Mutating a nanobody against bacterial ribosomal protein L33

The surface that this nanobody covered on its target, the bacterial 50S ribosomal protein L33, consisted mostly of beta strands and their adjoining loops. It offered a tyrosine, two phenylalanines and a valine to pack against, backbone groups available for hydrogen bonding, and several lysines and arginines. Every structure and binding effect described here was computed, and none was measured.

The target sequence: MIEFYDVKSRSKVKVPEANIVKKKTTRKTKSGATQTRYQFVAEYNGMKLFKFINEETFNKATDIKEGK

The starting nanobody: ELQLVESGGGLVQAGGSLTVSCAASGFIGDVIFWGWSRQAPGKERELVAGIWFFGSIYYADTVKGRFTISRDNAKNTLYLQMNSLKPEDTAMYYCARLDYDSPTDEQKIYWGQGTQVTVSG

Co-folded model of the target and the binder:
């Protein structure tokens, strides 16, 4: 179970890993440097929930599918 | 620490329009979600509108087509343009922001103090 903040209910919710994908997003900053963000994404009560995570957590989450 | 200050609330007649603002200041992490909730007397606080970090926008069904959320990154300010206002829109409007602090690997929710919107008639 992974904890997310549900902005709609204003509470923390726990989502099973099977209902979560992990993603990384890459963009260029104004200076031209590459910025990479890592997140868990869950579907909960008809809304996508996002949790930013660090690279270590992303790499250790081998049981969580990588999504697009 | 991040601080959120709402402004622009007031008294307006039914059918009228009003814009409320939420200025963010202080140390600002990566925004995950920035939005508006409202609380009418005797009711639970409800999410009205919000913007996710990818630019996806949420609106509650009760405000779709009447309210428009936007942000100005240069001013670090979130706006809610409210049109076709009804007495049912009367509430304290709270700005909320979910931020990610990369150094601590933590997410934190921040709330403003609220700005009152009263719709008469």
């Amino acid at each position: 179970m992974i904890e997310f903040y549900d902005v709609k209910s204003r509470s923390k919710v726990k989502v099973p890993e099977a209902n979560i994908v992990k993603k990384k997003t890459t963009r260029k900053t104004k200076s031209g440097a590459t910025q990479t963000r890592y997140q868990f994404v869950a579907e909960y009560n008809g809304m996508k929930l996002f949790k930013f995570i660090n690279e270590e957590t992303f790499n250790k989450a081998t049981d969580i599918k990588e999504g697009k | 620490e991040l601080q959120l200050v709402e402004s622009g609330g007031g008294l307006v007649q039914a059918g009228g329009s009003l814009t409320v603002s939420c200025a963010a200041s202080g140390f600002i992490g990566d925004v995950i979600f920035w939005g508006w909730s409202r609380q009418a007397p005797g009711k639970e606080r409800e999410l009205v509108a919000g913007i996710w970090f990818f630019g996806s926008i949420y609106y509650a069904d009760t405000v779709k087509g009447r309210f428009t959320i936007s942000r100005d990154n240069a001013k670090n300010t979130l706006y809610l343009q409210m049109n076709s206002l009804k007495p049912e829109d009367t509430a304290m409007y709270y700005c909320a922001r979910l931020d990610y602090d990369s150094p601590t690997d933590e997410q934190k929710i921040y709330w403003g103090q609220g700005t009152q919107v009263t719709v008469s008639g």

Numbering runs sequentially along each chain rather than by an antibody scheme. At the outset, all three of the nanobody's binding loops, the CDRs, converged on target Phe52, while its framework lay against target Val7, Lys8 and Arg10. In each round a script mutated the best design so far, which we will call the parent.

1. We begin with p.Phe33Thr/p.Trp52Phe/p.Leu98Tyr, one mutation in each CDR. Binder Phe33 had touched target Val7, binder Trp52 target Val7 and Phe50, and binder Leu98 target Tyr5. The combination was predicted to be deleterious. The variant could not be placed reliably on the target, leaving no contacts to explain the loss.

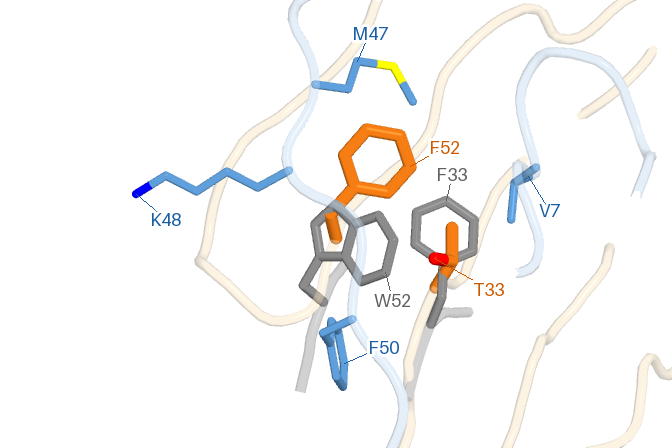
Mutations p.Trp52Phe/p.Phe33Thr near target Val7 and Phe50, with old side chains gray, new ones orange and target residues blue. Each close-up shows one of several predicted models, with close polar atoms joined by dashes; the text counts only contacts that most of the models share.

2. In CDR1, p.Val31Ile enlarged a residue that only grazed target Phe52. The change was predicted to be neutral, and the parent stayed. Isoleucine made the same glancing contact, probably too peripheral to matter, although binder Asp30 stopped packing against target Arg37.

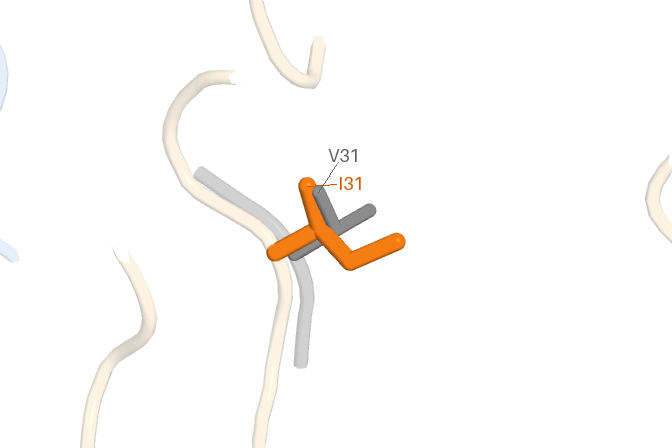
The p.Val31Ile site, with no target residue near enough to draw.

3. In CDR3, p.Tyr100Trp replaced a ring that rested on target Phe52. The calculation had no clear preference, so the mutation was not kept. Tryptophan covered target Phe52 and Ile53 and hydrogen-bonded to the former's backbone, but binder Asp30 again lost its packing against target Arg37. Gains and losses may have cancelled.

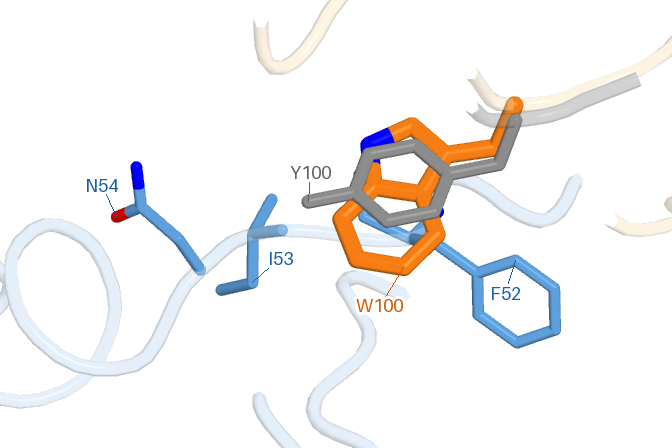
Mutation p.Tyr100Trp beside target Phe52, Ile53 and Asn54.

4. Next came p.Phe33Met/p.Trp52Ser/p.Ile109Trp. Both original aromatics had contacted target Val7, and binder Ile109, in CDR3, had leaned on target Tyr5. The variant was a poorer predicted binder. No trustworthy arrangement of the complex emerged, so lost aromatic packing was only a possible cause.

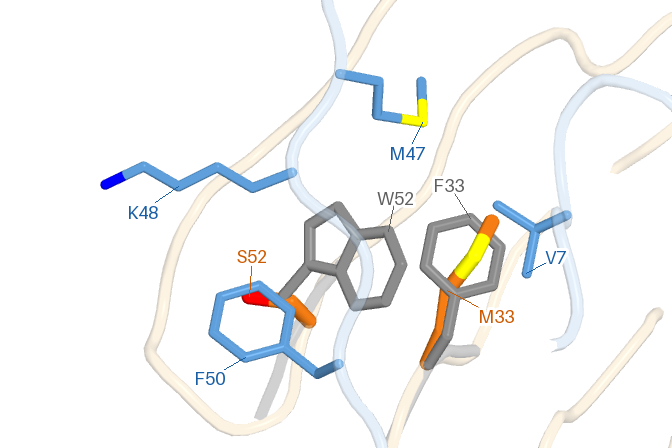
Mutations p.Trp52Ser/p.Phe33Met, laid onto the parent's pose, near target Val7 and Phe50.

5. With p.Ile32Gln, an amide replaced a CDR1 hydrocarbon that lay against target Phe52. This was predicted to be beneficial, and the variant became the parent. Glutamine touched target Lys51 and Phe52 and hydrogen-bonded to the latter's backbone, while binder Tyr100 gained a bond to the backbone of target Asn54. Satisfying these backbone groups plausibly outweighed the lost contact between binder Phe53 and target Phe50.

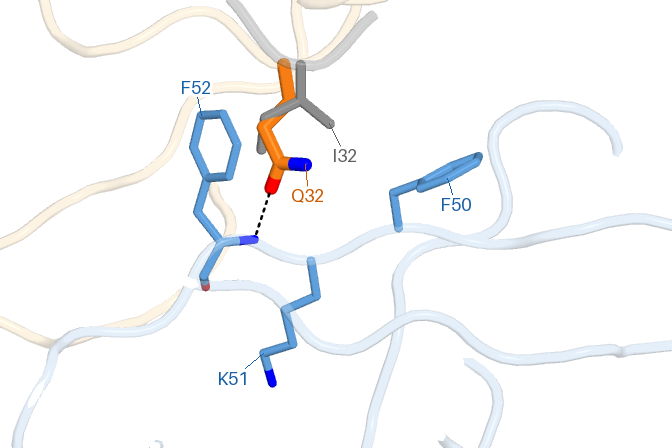
Mutation p.Ile32Gln alongside target Phe50, Lys51 and Phe52.

6. Now consider p.Gln107Met in CDR3. In this parent, the glutamine packed against target Lys51 and hydrogen-bonded to the backbones of target Tyr5 and Phe50. Methionine was disfavored by the calculation. It preserved the packing but not the bonds, suggesting that a similar length could not make up for the missing amide.

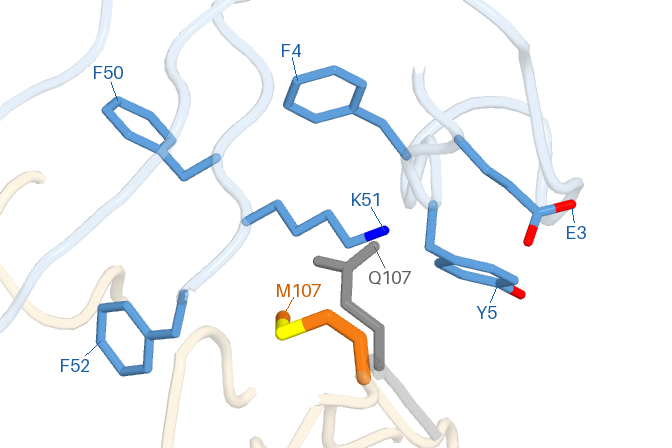
Mutation p.Gln107Met among target Tyr5, Phe50 and Lys51.

7. The mutations p.Gln32Met/p.Phe33Trp/p.Phe53Leu changed the newly acquired glutamine, its neighbor on target Val7, and a CDR2 ring on target Phe52. The result was expected to be a weaker binder. All three positions kept their packing partners, but methionine lacked the bond to the target backbone, and binder Gln107 lost its own as well. Those polar losses were a likely cause.

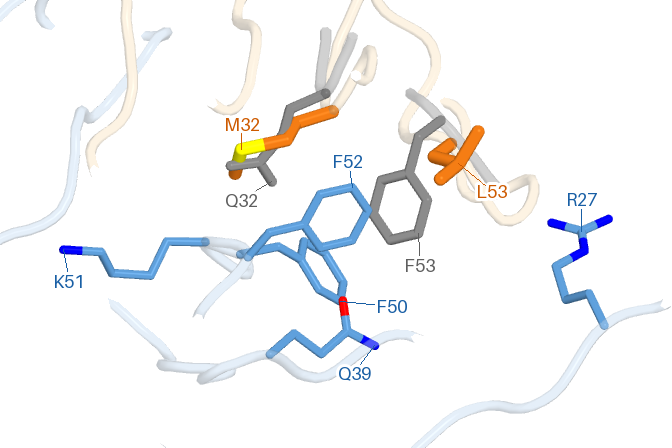
Mutations p.Gln32Met/p.Phe53Leu near target Phe50, Lys51 and Phe52.

8. Then came p.Trp52Ser/p.Tyr100Trp/p.Gln107Val. The original tryptophan had covered target Val7 and Phe50, the tyrosine had met target Phe52, Ile53 and Asn54, and the glutamine had bonded to the target backbone. The calculation disfavored the set. The new tryptophan bonded to the backbone of target Phe52, but serine missed target Val7 and valine scarcely reached target Lys51. The two smaller residues probably gave up too much.

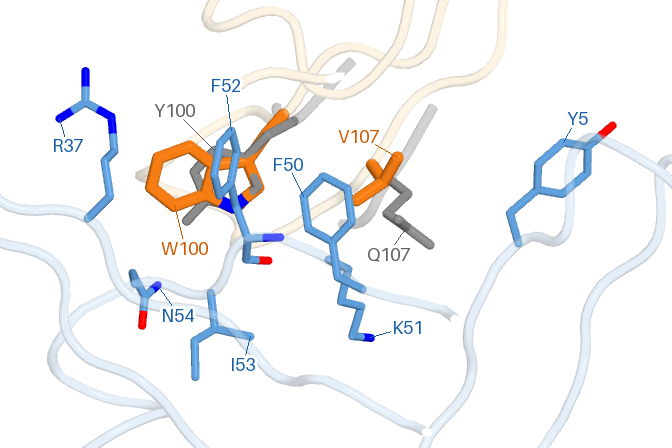
Mutations p.Tyr100Trp/p.Gln107Val beside target Lys51, Phe52 and Asn54.

9. In p.Val31Ile/p.Gln32Ile/p.Gln107Asn, the peripheral valine changed along with both glutamines that bonded to the target backbone. This was a far better predicted binder and became the parent. Binder Ile31 made no lasting contact, and the restored Ile32 rested on target Phe52. Binder Asn107 packed against target Lys51 and Phe52 and bonded to the latter's backbone, while binder Asp105 gained a bond to target Asn54. Only the asparagine distinguished this design from the neutral variant of round 2, suggesting that the shorter amide fitted this strand better.

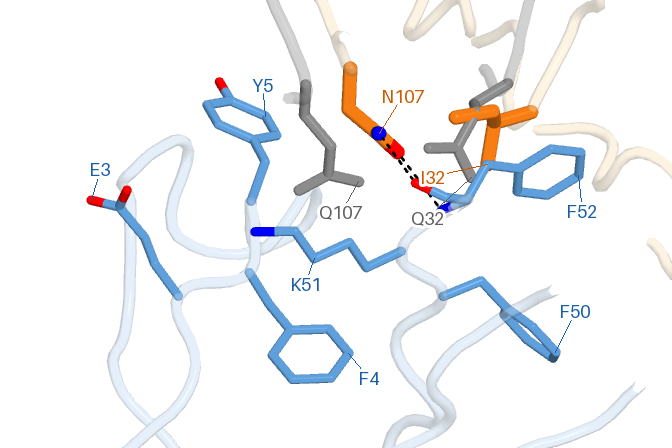
Mutations p.Gln107Asn/p.Gln32Ile with target Tyr5, Lys51 and Phe52.

10. The mutation p.Leu98Ile moved the branch point of a CDR3 side chain lying on target Tyr5. It was predicted to be deleterious. Isoleucine kept that contact, but the backbone of binder Arg45 lost its bond to target Arg10, and binder Phe53 left target Gln39 and Phe50. With new contacts forming elsewhere, the altered shape may have shifted the whole nanobody.

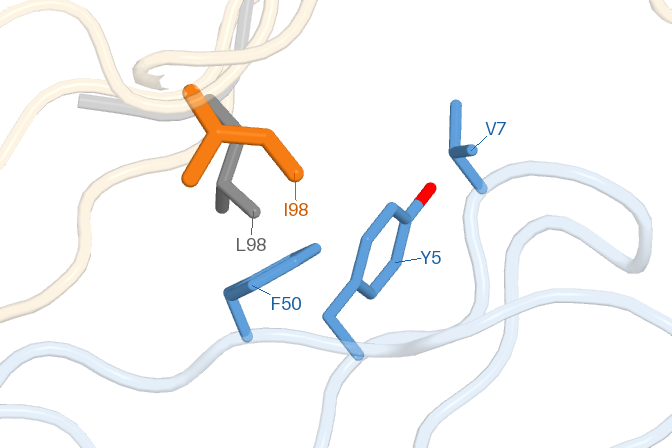
Mutation p.Leu98Ile near target Tyr5, Val7 and Phe50.

11. Take next p.Ile32Tyr/p.Trp52Ile/p.Phe53Ile, at positions that together covered target Val7, Gln39, Phe50 and Phe52. The variant was expected to be a much weaker binder. All three new residues touched target Phe50, but the isoleucines missed target Val7 and Gln39, and hydrogen bonds to target Arg10 and the Asn54 backbone disappeared. Hydrophobic character alone apparently did not preserve the fit.

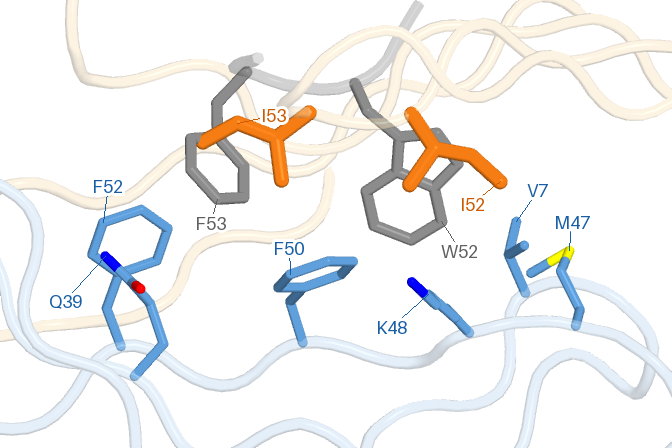
Mutations p.Trp52Ile/p.Phe53Ile near target Val7, Gln39 and Phe50.

12. The set p.Asp30Glu/p.Phe53Asn/p.Asn107Glu altered a CDR1 salt bridge to target Arg37 and two residues touching target Phe52. It was strongly disfavored by the calculation. No dependable complex was obtained, so any reason is conjecture, though glutamate cannot donate a hydrogen bond as asparagine can.

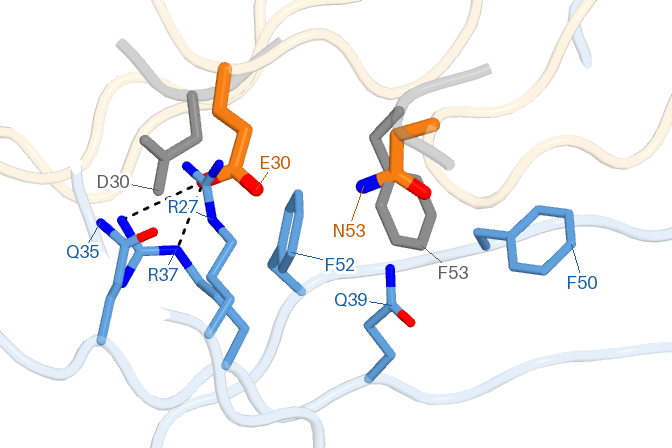
Mutations p.Asp30Glu/p.Phe53Asn near target Arg37, Gln39 and Phe52.

13. With p.Trp52Leu/p.Phe53Met/p.Asn107Ser, two rings on target Phe50 were replaced, as was the amide bonded to target Phe52. A poorer predicted binder resulted. Methionine kept the old ring's partners, leucine traded target Val7 for Met47, and serine made no persistent contact. Binder Asp105 also lost its bonds to target Asn54, so a loosened CDR3 may have contributed.

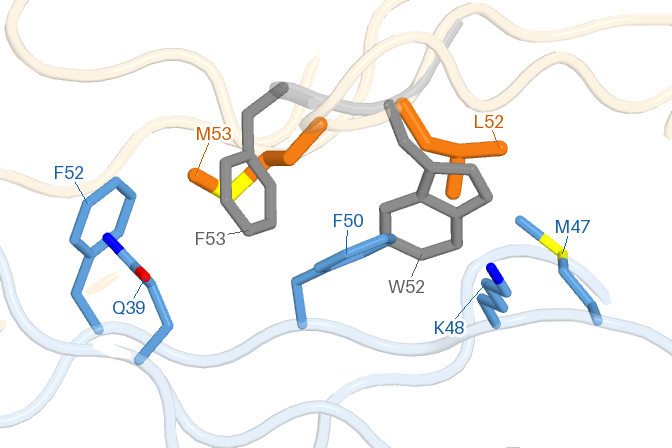
Mutations p.Phe53Met/p.Trp52Leu near target Met47, Phe50 and Phe52, with the parent laid onto the new pose.

14. The mutations p.Ile32Leu/p.Trp52Phe/p.Phe53Tyr put chemically related residues at positions covering target Val7, Gln39, Phe50 and Phe52. They were predicted to be highly deleterious. Leucine spread across target Phe50, Lys51 and Phe52, but neither new ring touched target Phe50, and binder Asn107 no longer packed against target Phe52. Exact shape seemed to matter here.

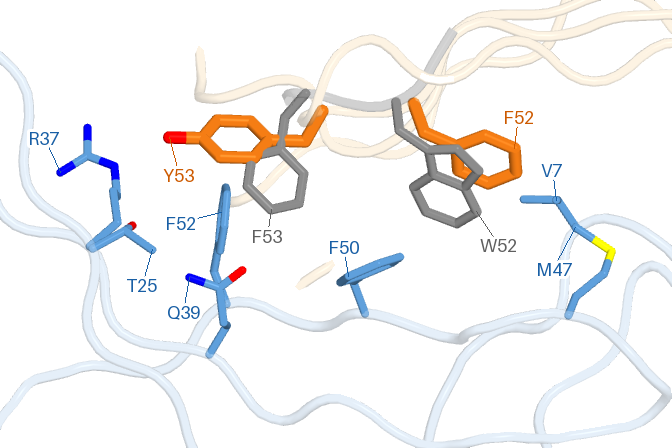
Mutations p.Phe53Tyr/p.Trp52Phe among target Val7, Phe50 and Phe52.

15. Next was p.Phe53Arg/p.Tyr58Val/p.Asp105Pro. In CDR2, the phenylalanine had touched target Gln39, Phe50 and Phe52, and the tyrosine target Met47. In CDR3, the aspartate had bonded to target Asn54. The calculation heavily disfavored this variant and gave it no reliable placement. Proline may have distorted the loop, or arginine may have suited the basic surface poorly.

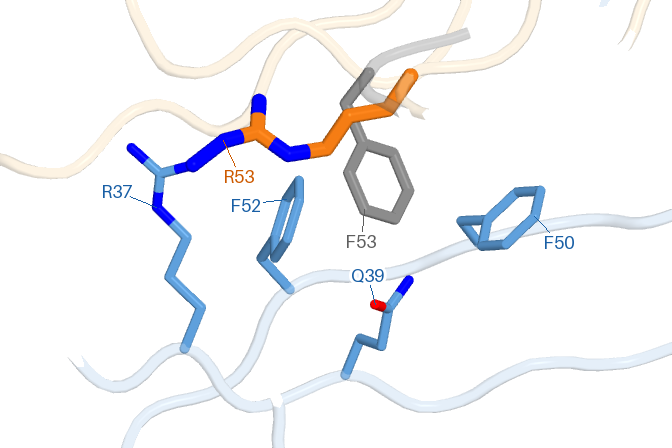
Mutation p.Phe53Arg near target Arg37, Phe50 and Phe52.

16. In p.Trp52Phe/p.Pro103Ser/p.Asn107Gln, the changes fell on the ring over target Val7 and Phe50, a CDR3 proline without a regular partner, and the amide at target Lys51 and Phe52. This was a far poorer predicted binder. Phenylalanine kept the ring's contacts and added target Met47, while serine stayed free. Glutamine retained the backbone bond but lost the packing, consistent with a preference for the shorter amide, although this round did not isolate it.

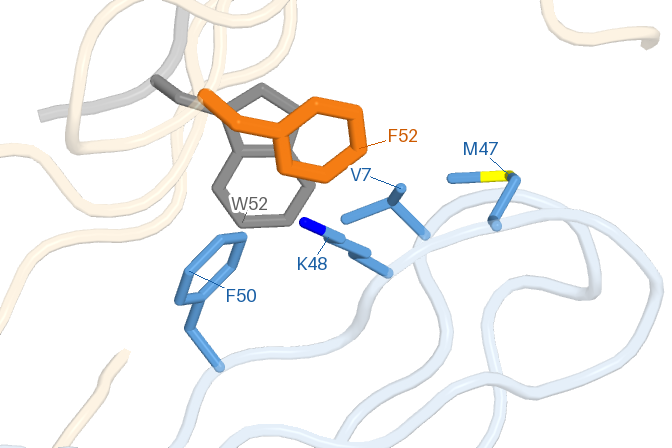
Mutation p.Trp52Phe beside target Val7, Met47 and Phe50.

17. On its own, p.Phe53Val removed the ring that met target Gln39, Phe50 and Phe52. The effect was predicted to be neutral, and the parent was retained. Valine still touched both target phenylalanines, so a smaller hydrophobic residue apparently sufficed. That cautions us against blaming this position for the earlier combined losses.

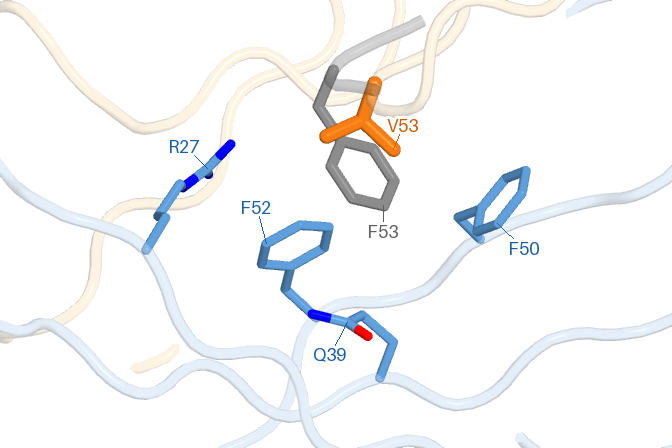
Mutation p.Phe53Val near target Gln39, Phe50 and Phe52.

18. The mutation p.Ile109Phe enlarged a CDR3 residue resting on target Tyr5. The variant was expected to be a far weaker binder. The ring additionally reached target Val7, but binder Arg45 lost its backbone bond to target Arg10, and binder Asn107 its packing against target Phe52. The extra bulk may have pried those contacts apart.

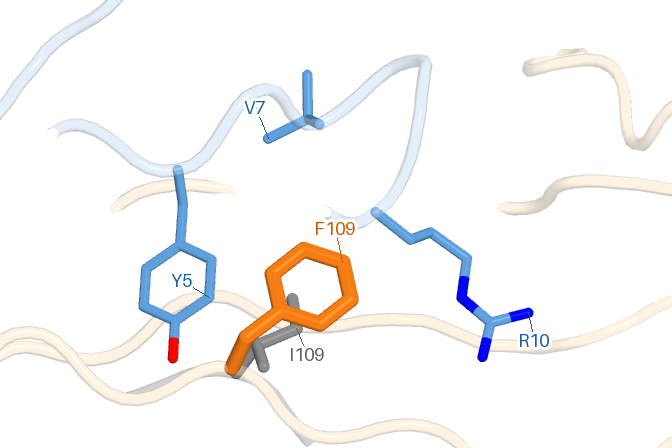
Mutation p.Ile109Phe beside target Tyr5, Val7 and Arg10.

19. Within CDR3, p.Tyr100Asp/p.Asp105Gln/p.Asn107Leu replaced a ring on target Arg37 and Phe52 and the residues bonded to target Asn54 and Phe52. The set was predicted to be severely deleterious. The modelled complex was too uncertain to interpret, though leucine could not have supplied a side-chain hydrogen bond.

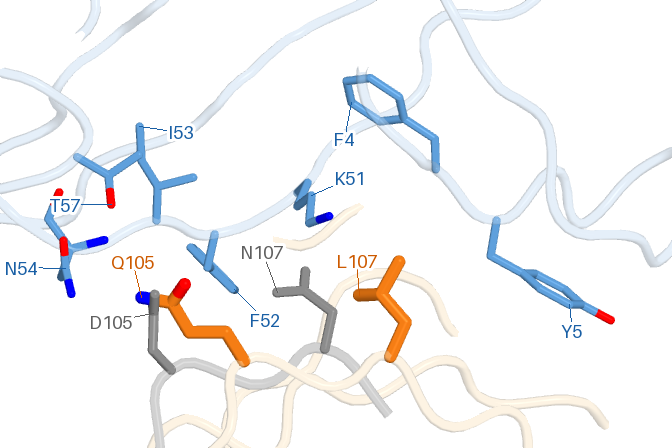
Mutations p.Asp105Gln/p.Asn107Leu near target Lys51, Phe52 and Asn54.

The best design overall came from round 9: ELQLVESGGGLVQAGGSLTVSCAASGFIGDIIFWGWSRQAPGKERELVAGIWFFGSIYYADTVKGRFTISRDNAKNTLYLQMNSLKPEDTAMYYCARLDYDSPTDENKIYWGQGTQVTVSG

It differed from the start by p.Val31Ile/p.Gln107Asn and was a far better predicted binder, although confidence in its modelled interface was only moderate.

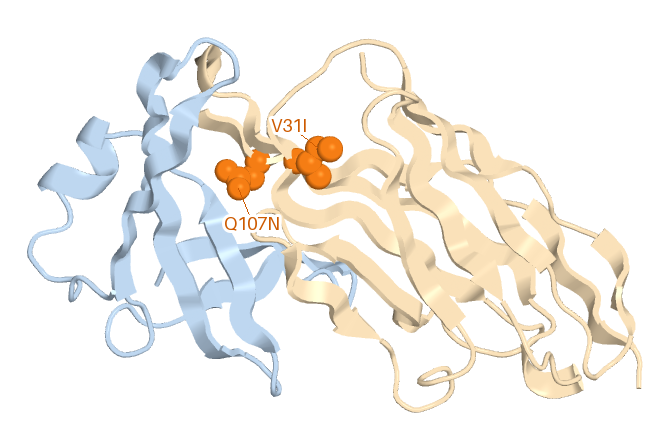
The final complex, with the target pale blue, the binder pale orange and side chains differing from the start as orange spheres.

So what did this target want from a binder? Most clearly, the predictions favored a short amide at binder position 107, able both to bond to the backbone of target Phe52 and to pack against that strand. Nearby, binder Asp105 held target Asn54, and binder Asp30 paired with target Arg37. Against target Tyr5, the predictions favored the aliphatic binder residues Leu98 and Ile109.

Around target Val7 and Phe50, they favored keeping binder Phe33 and Trp52, although neither aromatic was ever mutated alone. There was more freedom over target Phe52, where binder position 53 accepted phenylalanine or valine and position 100 tyrosine or tryptophan. At binder position 32, glutamine helped alongside Gln107 but was never tried with Asn107.

The predictions argued against removing the amide at binder position 107, moving the branch at 98, adding a ring at 109, or combining mutations that brought new charges into the interface. An added contact was no guarantee of better predicted binding, particularly when existing hydrogen bonds were lost along the way.